# Edits to a helical minibinder against a PROP1-like PPR domain

A binder for this site had to cover a strip of nonpolar and aromatic side chains while accommodating the acidic residues among them. Burying a nonpolar surface is generally favorable, whereas stripping water from a carboxylate is costly unless a polar partner takes its place. The target was a PROP1-like PPR domain-containing protein from flowering plants (Mesangiospermae), and the sequence used may represent a single domain.

Target sequence: MKPKRADWLLVLKELKAMDSLLLTEVLEYALLQDSFEANVRDYTKLIHIYSKQKLLQKAEDAFHAMKSRGFPCDQVMLTALMDMYSKAGDLTRAKEIFQEIILLGLPLDKRAYGSMVMAYIRADMLDKAEELIKEMEDQQPDSGIGEFDIQCMGTTGF

Starting minibinder, 76 residues: SRRLRRISEGLARHADEALREARAIGGRDPRRHRQLVNRAEIKIYFAQAFIDAAGGSPRMDRILRRLRRRLARAQQ

Modelled complex:
Amino acid sequence: MKPKRADWLLVLKELKAMDSLLLTEVLEYALLQDSFEANVRDYTKLIHIYSKQKLLQKAEDAFHAMKSRGFPCDQVMLTALMDMYSKAGDLTRAKEIFQEIILLGLPLDKRAYGSMVMAYIRADMLDKAEELIKEMEDQQPDSGIGEFDIQCMGTTGF
Amino acid sequence: SRRLRRISEGLARHADEALREARAIGGRDPRRHRQLVNRAEIKIYFAQAFIDAAGGSPRMDRILRRLRRRLARAQQ
Repeated sequence: MKPKRADWLLVLKELKAMDSLLLTEVLEYALLQDSFEANVRDYTKLIHIYSKQKLLQKAEDAFHAMKSRGFPCDQVMLTALMDMYSKAGDLTRAKEIFQEIILLGLPLDKRAYGSMVMAYIRADMLDKAEELIKEMEDQQPDSGIGEFDIQCMGTTGF
Repeated sequence: SRRLRRISEGLARHADEALREARAIGGRDPRRHRQLVNRAEIKIYFAQAFIDAAGGSPRMDRILRRLRRRLARAQQ
């Protein structure tokens, strides 16, 4: 019996709707099947699910598996990964993702800058956070994501 | 193999739950009944696919045969 992509999407939709713990198991298996015809968005869904569950190693494994298969990284996925590492206090990996976005020529948006700024602040690296805020302000002058805006708004992340 | 078998068993349990709820509803809510039966059918289909990928299982063959009979009855 060989399921088609539509069959896979149907069962994955059902598992998601019922909040089944099988969702990631089935999606991981489907990603390896030729009949699923995986794309980068399928990996983004898996990485997002693992990020919400705070399963950093599984999110990393999915990201590396995607890269090893030659799928291009997109900005949405990289920003989500960076935010995951920032909230987990893994400054090193957050920085690696931030640099990857730059090296790929992908746009850095307010969320990406904000996540990286907060990663530096949590690490007590205020000089680096300040440099990044200035860089963002130079590139996006009316963004409003200054150090005083973070403190004044009482927001510590997303 | 062992992981694939566990996934198949989980899907079979989900299908069993859906068919039990469909039987309990009966004719009182035809839309809900049809929805539950369709959900069970998809899960049975994939439970079979996963156990085939695991190299088969006599236990799962019996479970899936029973589920398919219940599905057919519910679809009438």

All structures and outcomes described here were computed from models of the binding interface, and none was measured.

In the starting model, the binder used two helices. On helix 1, Arg3 formed salt bridges with target Glu25 and Glu28, Leu4 lay against target Tyr29, and Ile7 against target Glu25. Binder Leu11 covered target Leu15 and Leu22, while binder His14 met target Met18 and Ser20. On helix 2, Arg39 and Lys43 both paired with target Glu14, and Ile42 rested on target Leu10 and Val11. The binder's Tyr45, Phe46 and Phe50 covered a surface running from target Met1 and Pro3 across Trp8 to Val26 and Tyr29.

Each mutant was made from, and compared with, the best design up to that point, called the current lead.

## Phe50 to Tyr

Changing binder Phe50 to Tyr gave a mutant that was predicted to bind more weakly than the starting design. The helix 2 phenylalanine had nestled against target Trp8, Val26 and Tyr29, whereas the mutant could not be placed reliably on the target. Tyrosine adds only a hydroxyl, which suggested that this largely nonpolar patch lacked either room or a hydrogen-bond partner for it.

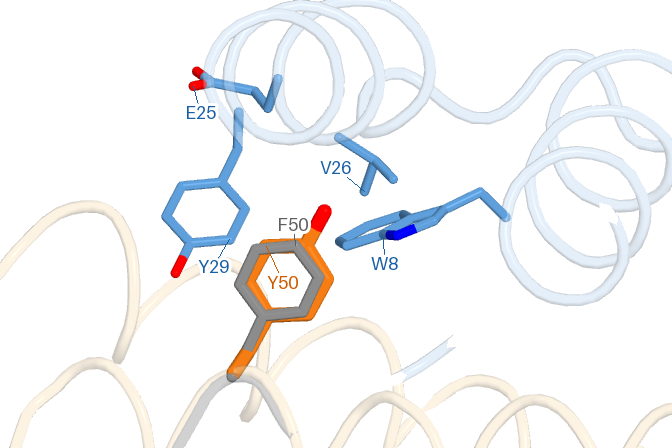
Phe50 to Tyr, overlaid on the earlier pose, with the old side chain in gray, the new one in orange, and target Trp8, Glu25, Val26 and Tyr29 in blue. These views use one predicted model apiece and draw its polar contacts as dashes; the text goes by what most predictions agree on, which may be fewer bonds.

## Arg3 to Gln

The edit Arg3 to Gln, near the start of binder helix 1, weakened predicted binding. Arginine had paired with target Glu25 and Glu28, and no dependable binding position emerged with glutamine. A neutral amide can form hydrogen bonds but cannot offset the charge of neighboring carboxylates, which probably accounted for the loss.

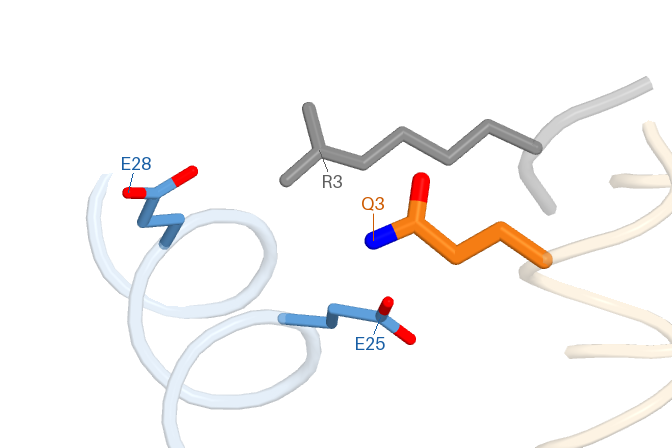
Binder Arg3 to Gln beside target Glu25 and Glu28.

## Asp52 to Thr

With Asp52 to Thr on helix 2, the binder was expected to bind more weakly. The aspartate had only grazed target Met1, and the mutant's placement was uncertain. So marginal a contact did not explain the result.

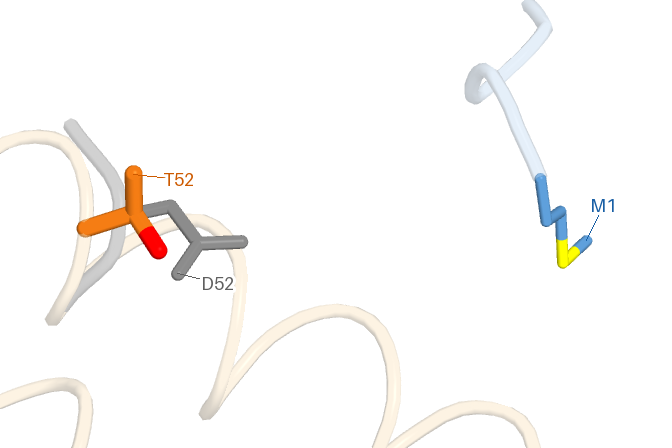
Binder Asp52 to Thr near target Met1.

## Lys43 to His and Phe46 to Arg

A mutant combining Lys43 to His with Phe46 to Arg was predicted to bind more weakly. On binder helix 2, Lys43 had formed a salt bridge with target Glu14, and Phe46 had sat among target Pro3, Asp7, Trp8 and Val11. The new complex was too uncertain for contacts to be assigned. Putting a charge against tryptophan and valine was plausibly costly, but the effects of the two edits could not be separated.

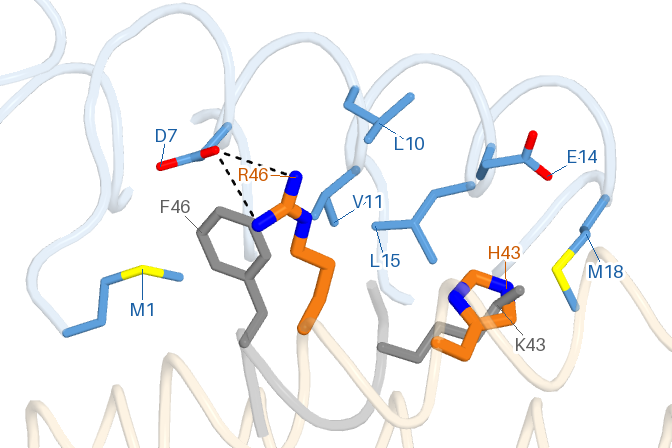
Binder Lys43 to His and Phe46 to Arg, with target residues including Asp7, Val11, Glu14 and Met18.

## Phe46 to Tyr

Predicted binding weakened when binder Phe46 was changed to Tyr. The original ring had contacted target Pro3, Asp7, Trp8 and Val11, but the mutant found no well-defined position. Since the aromatic ring was retained, the likely difficulty was the size or polarity of the added hydroxyl.

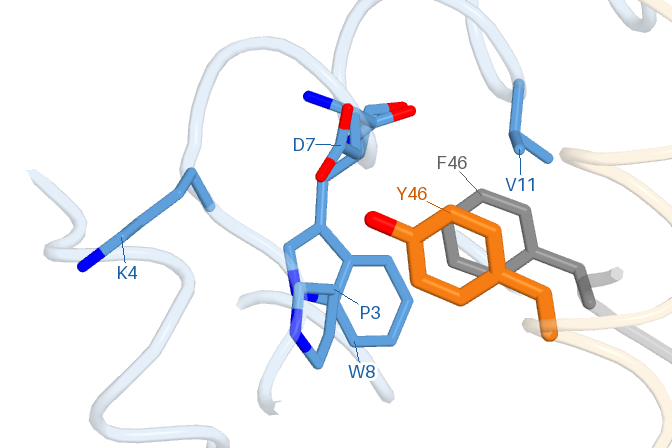
Binder Phe46 to Tyr among target Pro3, Lys4, Asp7, Trp8 and Val11.

## Leu4 to Gln and Gln48 to Met

Together, the binder edits Leu4 to Gln and Gln48 to Met gave weaker computed binding. Leu4 on helix 1 had leaned against target Tyr29, while Gln48 on helix 2 had scarcely reached target Met1. Neither replacement could be located with confidence. Loss of the nonpolar contact with the tyrosine ring was one possible cause, although neither edit was tested alone.

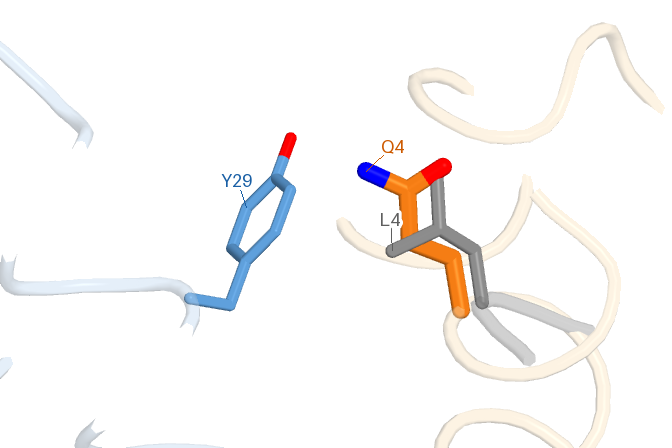
Binder Leu4 to Gln beside target Tyr29, with the mutant overlaid on the earlier pose.

## His14 to Met and Lys43 to Arg

The mutant carrying His14 to Met and Lys43 to Arg was modelled as binding more weakly. Binder His14 had touched target Met18 and hydrogen-bonded to target Ser20, and binder Lys43 had paired with target Glu14. The mutant gave no trustworthy arrangement. Methionine is a poor substitute in a hydrogen bond, and arginine keeps lysine's charge on a bulkier group, so either edit could have contributed.

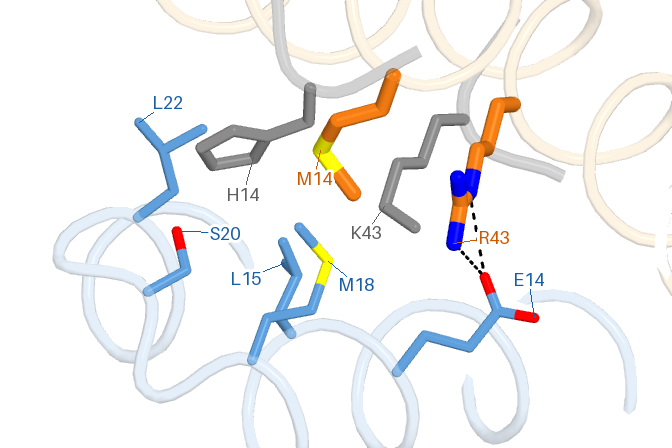
Binder His14 to Met and Lys43 to Arg, with target Glu14, Leu15, Met18, Ser20 and Leu22.

## Lys43 to Glu

Reversing a binder charge with Lys43 to Glu led to weaker predicted binding. The lysine's salt bridge to target Glu14 was no longer possible, and the mutant's position was unresolved. A carboxylate here would probably be repelled by that glutamate and poorly matched to the nonpolar target residues nearby.

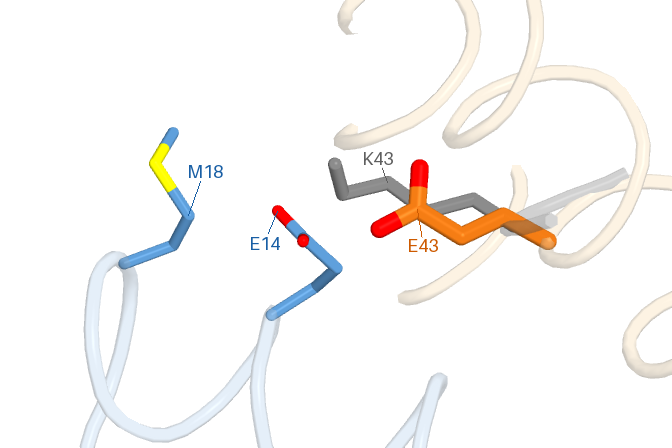
Binder Lys43 to Glu near target Glu14 and Met18.

## Leu4 to Lys and Ala53 to Lys

Introducing Leu4 to Lys and Ala53 to Lys produced a mutant expected to bind more weakly. Binder Leu4 had rested on target Tyr29, which Ala53 on helix 2 had only brushed. No reliable complex was obtained. Two long, charged side chains may have suited the surroundings of this ring less well than the nonpolar originals, but their individual effects were unknown.

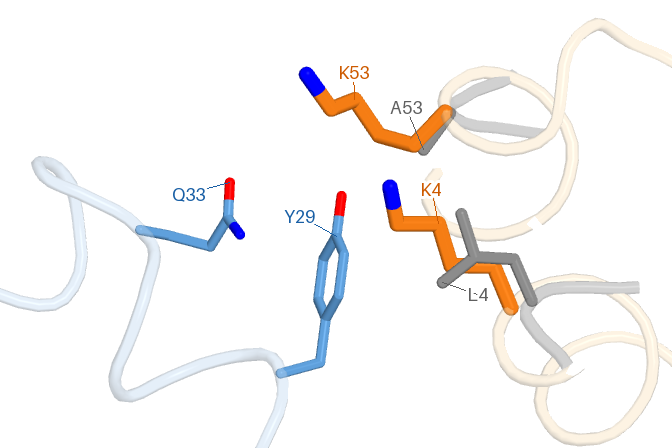
Binder Leu4 to Lys and Ala53 to Lys, overlaid on the earlier pose, with target Tyr29 and Gln33.

## Leu11 to Pro

The Leu11 to Pro mutant was predicted to bind more weakly. From within binder helix 1, the leucine had reached target Leu15 and Leu22, while the mutant had no convincing fit. Proline offers less nonpolar reach and lacks the backbone amide hydrogen that a helix uses, so it could have disturbed both the contact and the helix.

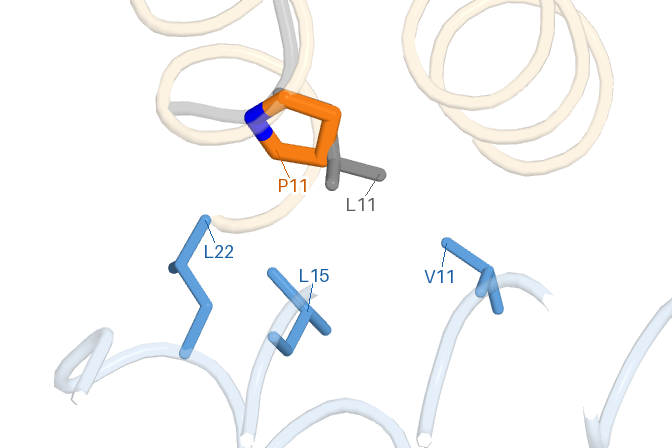
Binder Leu11 to Pro, overlaid on the earlier pose, with target Val11, Leu15 and Leu22.

## Phe46 to Met

Changing binder Phe46 to Met lowered the predicted affinity, and the starting design remained the current lead. The ring's contacts with target Pro3, Asp7, Trp8 and Val11 gave way to an uncertain placement. Methionine is nonpolar but flexible and has no flat face. Taken with the tyrosine result, this suggested that both the shape and the nonpolar character of phenylalanine mattered.

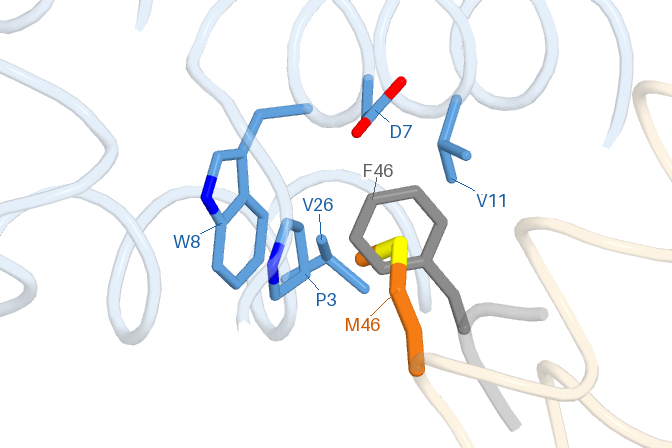
Binder Phe46 to Met among target Pro3, Asp7, Trp8, Val11 and Val26.

## Asn38 to Asp

The mutant with Asn38 to Asp on binder helix 2 was predicted to bind more tightly and became the current lead. Neither side chain made a persistent contact with the target. About a turn away, binder Ile42 gained a contact with target Asp7 and lost one with target Val11. These shifts offered no clear explanation for the improvement.

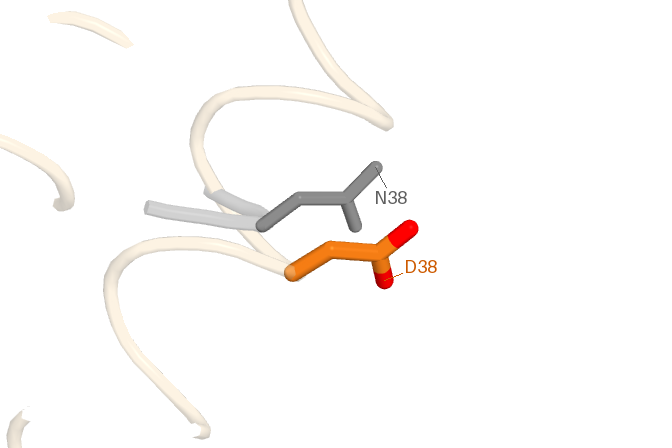
Binder Asn38 to Asp, with no target residue close enough to be drawn.

## Arg39 to Ala

Changing binder Arg39 to Ala made predicted binding much tighter, and the edit was carried forward with Asp38. The arginine on helix 2 had both lain against target Glu14 and formed a salt bridge with it. Alanine kept the contact without the charge pairing, and binder Ile42 regained target Val11.

The salt bridge was therefore dispensable in the model. Binder Lys43 already paired with the same glutamate, and removing a long, flexible neighbor may have let the helix settle more comfortably against the target.

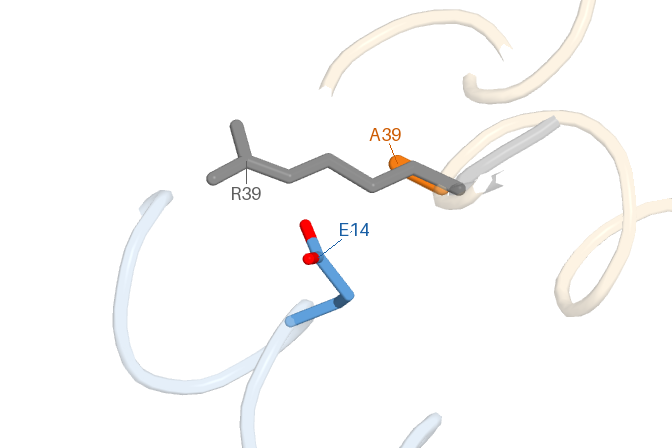
Binder Arg39 to Ala beside target Glu14.

## Ala39 to Glu

With Ala39 to Glu, the binder was predicted to bind far more weakly than the current lead. Alanine had sat directly against target Glu14, and the glutamate mutant could not be positioned with any certainty. Repulsion between the carboxylates was a likely cause. Added bulk may also have counted, since alanine outperformed longer side chains of either charge.

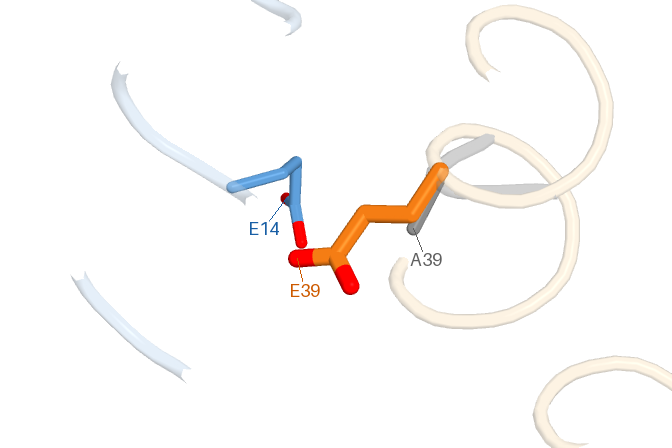
Binder Ala39 to Glu beside target Glu14, with the mutant overlaid on the earlier pose.

## Arg3 to His and Leu4 to Phe

The helix 1 edits Arg3 to His and Leu4 to Phe together caused a large drop in predicted affinity. Binder His3 touched target Leu22 and Glu25 but did not reproduce the arginine's salt bridges to target Glu25 and Glu28. Binder Phe4 retained the contact with target Tyr29.

Elsewhere, binder Ile7 gained target Leu22, but His14 lost its contact and hydrogen bond with target Ser20, and Phe50 lost target Trp8. The missing charge pairs, or a shift caused by the larger ring, could have been responsible, and this mutant did not distinguish between them.

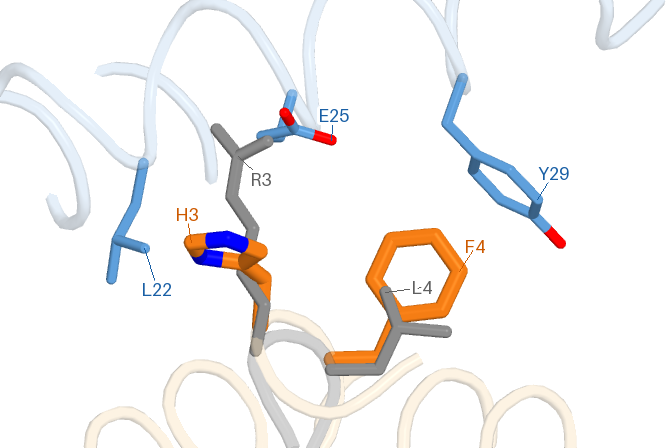
Binder Arg3 to His and Leu4 to Phe with target Leu22, Glu25 and Tyr29, the earlier binder overlaid on the mutant's pose.

## Leu11 to Lys

Much weaker binding was computed for the binder edit Leu11 to Lys. Whereas leucine had covered target Leu15 and Leu22, the mutant adopted a different binding arrangement, with its lysine against target Ile133. The original nonpolar patch probably could not accommodate a buried charge. Like the proline result, this pointed to a need for a nonpolar, helix-compatible residue.

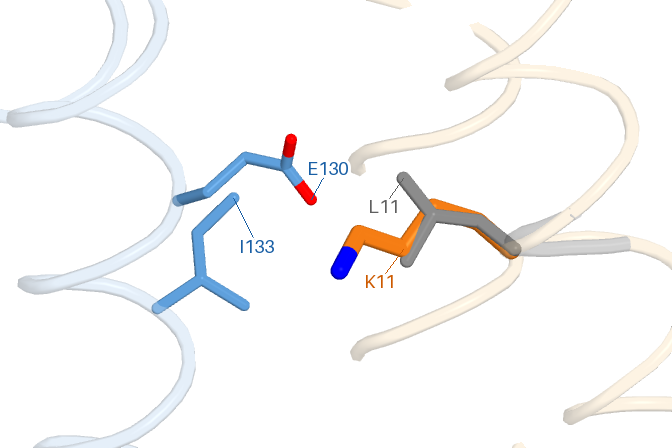
Binder Leu11 to Lys with target Glu130 and Ile133, the earlier binder overlaid on the mutant's pose.

## Lys43 to Phe and Ala49 to Thr

Combining Lys43 to Phe with Ala49 to Thr tightened predicted binding, and both helix 2 edits joined Asp38 and Ala39 in the current lead. Binder Lys43 had contacted target Glu14 and formed a salt bridge with it. Phenylalanine gave up that bridge but stayed against the glutamate and extended over target Val11, Leu15 and Met18. Binder Ala49 had only skimmed target Met1, whereas threonine rested against target Pro3.

Broader nonpolar coverage appeared to outweigh the lost charge pair. Both edits added contacts, however, so neither could be given sole credit.

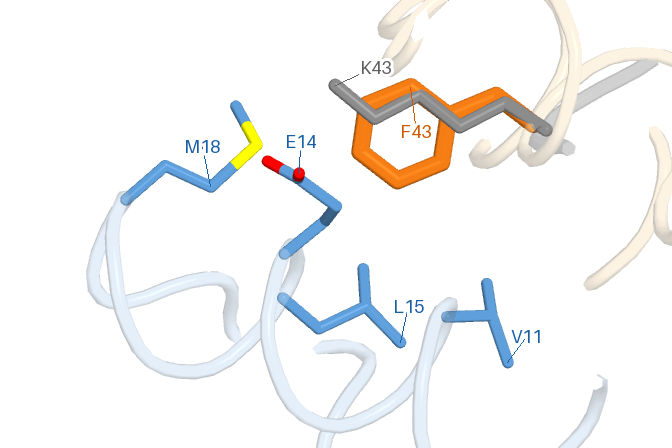
Binder Lys43 to Phe among target Val11, Glu14, Leu15 and Met18.

## Phe46 to Trp and Phe50 to Tyr

The mutant bearing Phe46 to Trp and Phe50 to Tyr was expected to bind far more weakly. The two binder phenylalanines had shared target Trp8, with Phe46 also meeting target Pro3, Asp7 and Val11, and Phe50 meeting target Val26 and Tyr29. Modelling yielded no credible position for the mutant. Both replacements add size and a polar group, which may have spoiled a close fit. Tyr50 had been unfavorable alone in the starting design, while the contribution of Trp46 was not isolated.

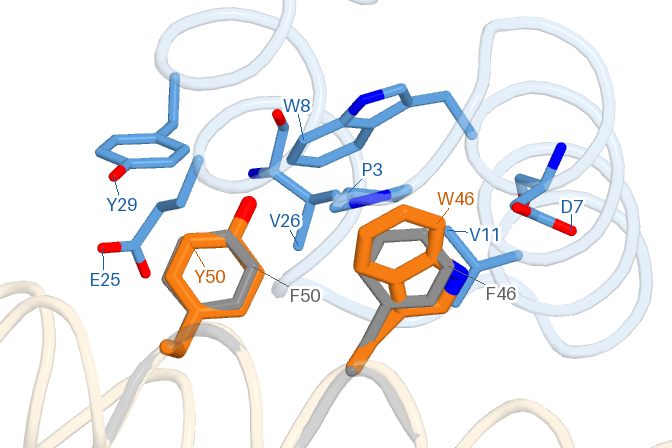
Binder Phe46 to Trp and Phe50 to Tyr, overlaid on the earlier pose, with target residues including Pro3, Trp8, Val11, Val26 and Tyr29.

## Phe46 to Tyr in the Phe43 and Thr49 background

Applied to the current lead, Phe46 to Tyr greatly weakened predicted binding. The tyrosine hydrogen-bonded to both the backbone and the side chain of target Asp7 and stayed against Asp7 and Val11, but it lost phenylalanine's contacts with target Pro3 and Trp8.

Binder Ile7 gained target Tyr29, and Ile42 gained target Glu14. However, binder Arg3 lost its salt bridge to target Glu25, Leu11 lost target Leu22, and His14 lost target Met18. Satisfying the hydroxyl seemed to pull the ring from its nonpolar seat and unsettle the wider interface, consistent with the earlier result for this edit.

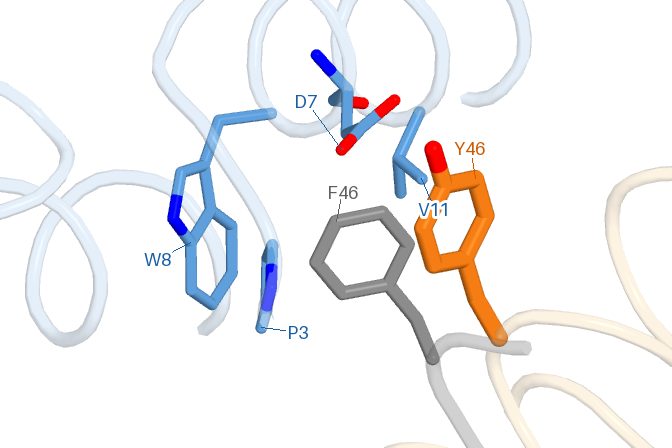
Binder Phe46 to Tyr among target Pro3, Asp7, Trp8 and Val11.

## The design with Asp38, Ala39, Phe43 and Thr49

The best design overall carried Asn38 to Asp, Arg39 to Ala, Lys43 to Phe and Ala49 to Thr, all on helix 2. It was predicted to bind much more tightly than the starting design, and its interface was modelled with confidence.

Final sequence: SRRLRRISEGLARHADEALREARAIGGRDPRRHRQLVDAAEIFIYFAQTFIDAAGGSPRMDRILRRLRRRLARAQQ

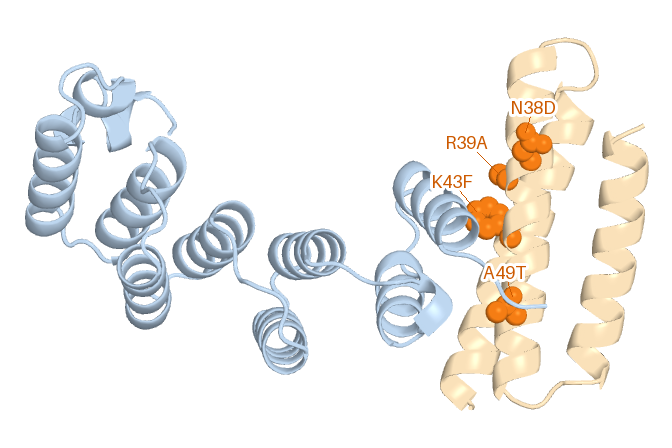
The whole final complex, with the target in pale blue, the binder in pale orange, and side chains that differ from the start as orange spheres.

The predictions favored a nonpolar center on the binder: Leu11 over target Leu15 and Leu22, and Phe46 and Phe50 around target Trp8. They also favored a small side chain at binder position 39, facing target Glu14, and the pairing of Phe43, across target Val11, Leu15 and Met18, with Thr49 against target Pro3. Binder Asp38 helped for reasons the contacts did not reveal.

Toward the edges, the predictions favored a positive charge at binder position 3, opposite target Glu25 and Glu28. Binder Leu4 on target Tyr29 and His14 on target Met18 and Ser20 were retained, though they were only ever changed alongside other residues. Binder Ile7, Ile42 and Tyr45 also made contacts but went untested.

The models disfavored hydroxyl-bearing rings at binder positions 46 and 50, methionine at 46, lysine or proline at 11, threonine at 52, and glutamate at 39 or 43. Around target Glu14, they favored a close, uncharged fit over salt bridges.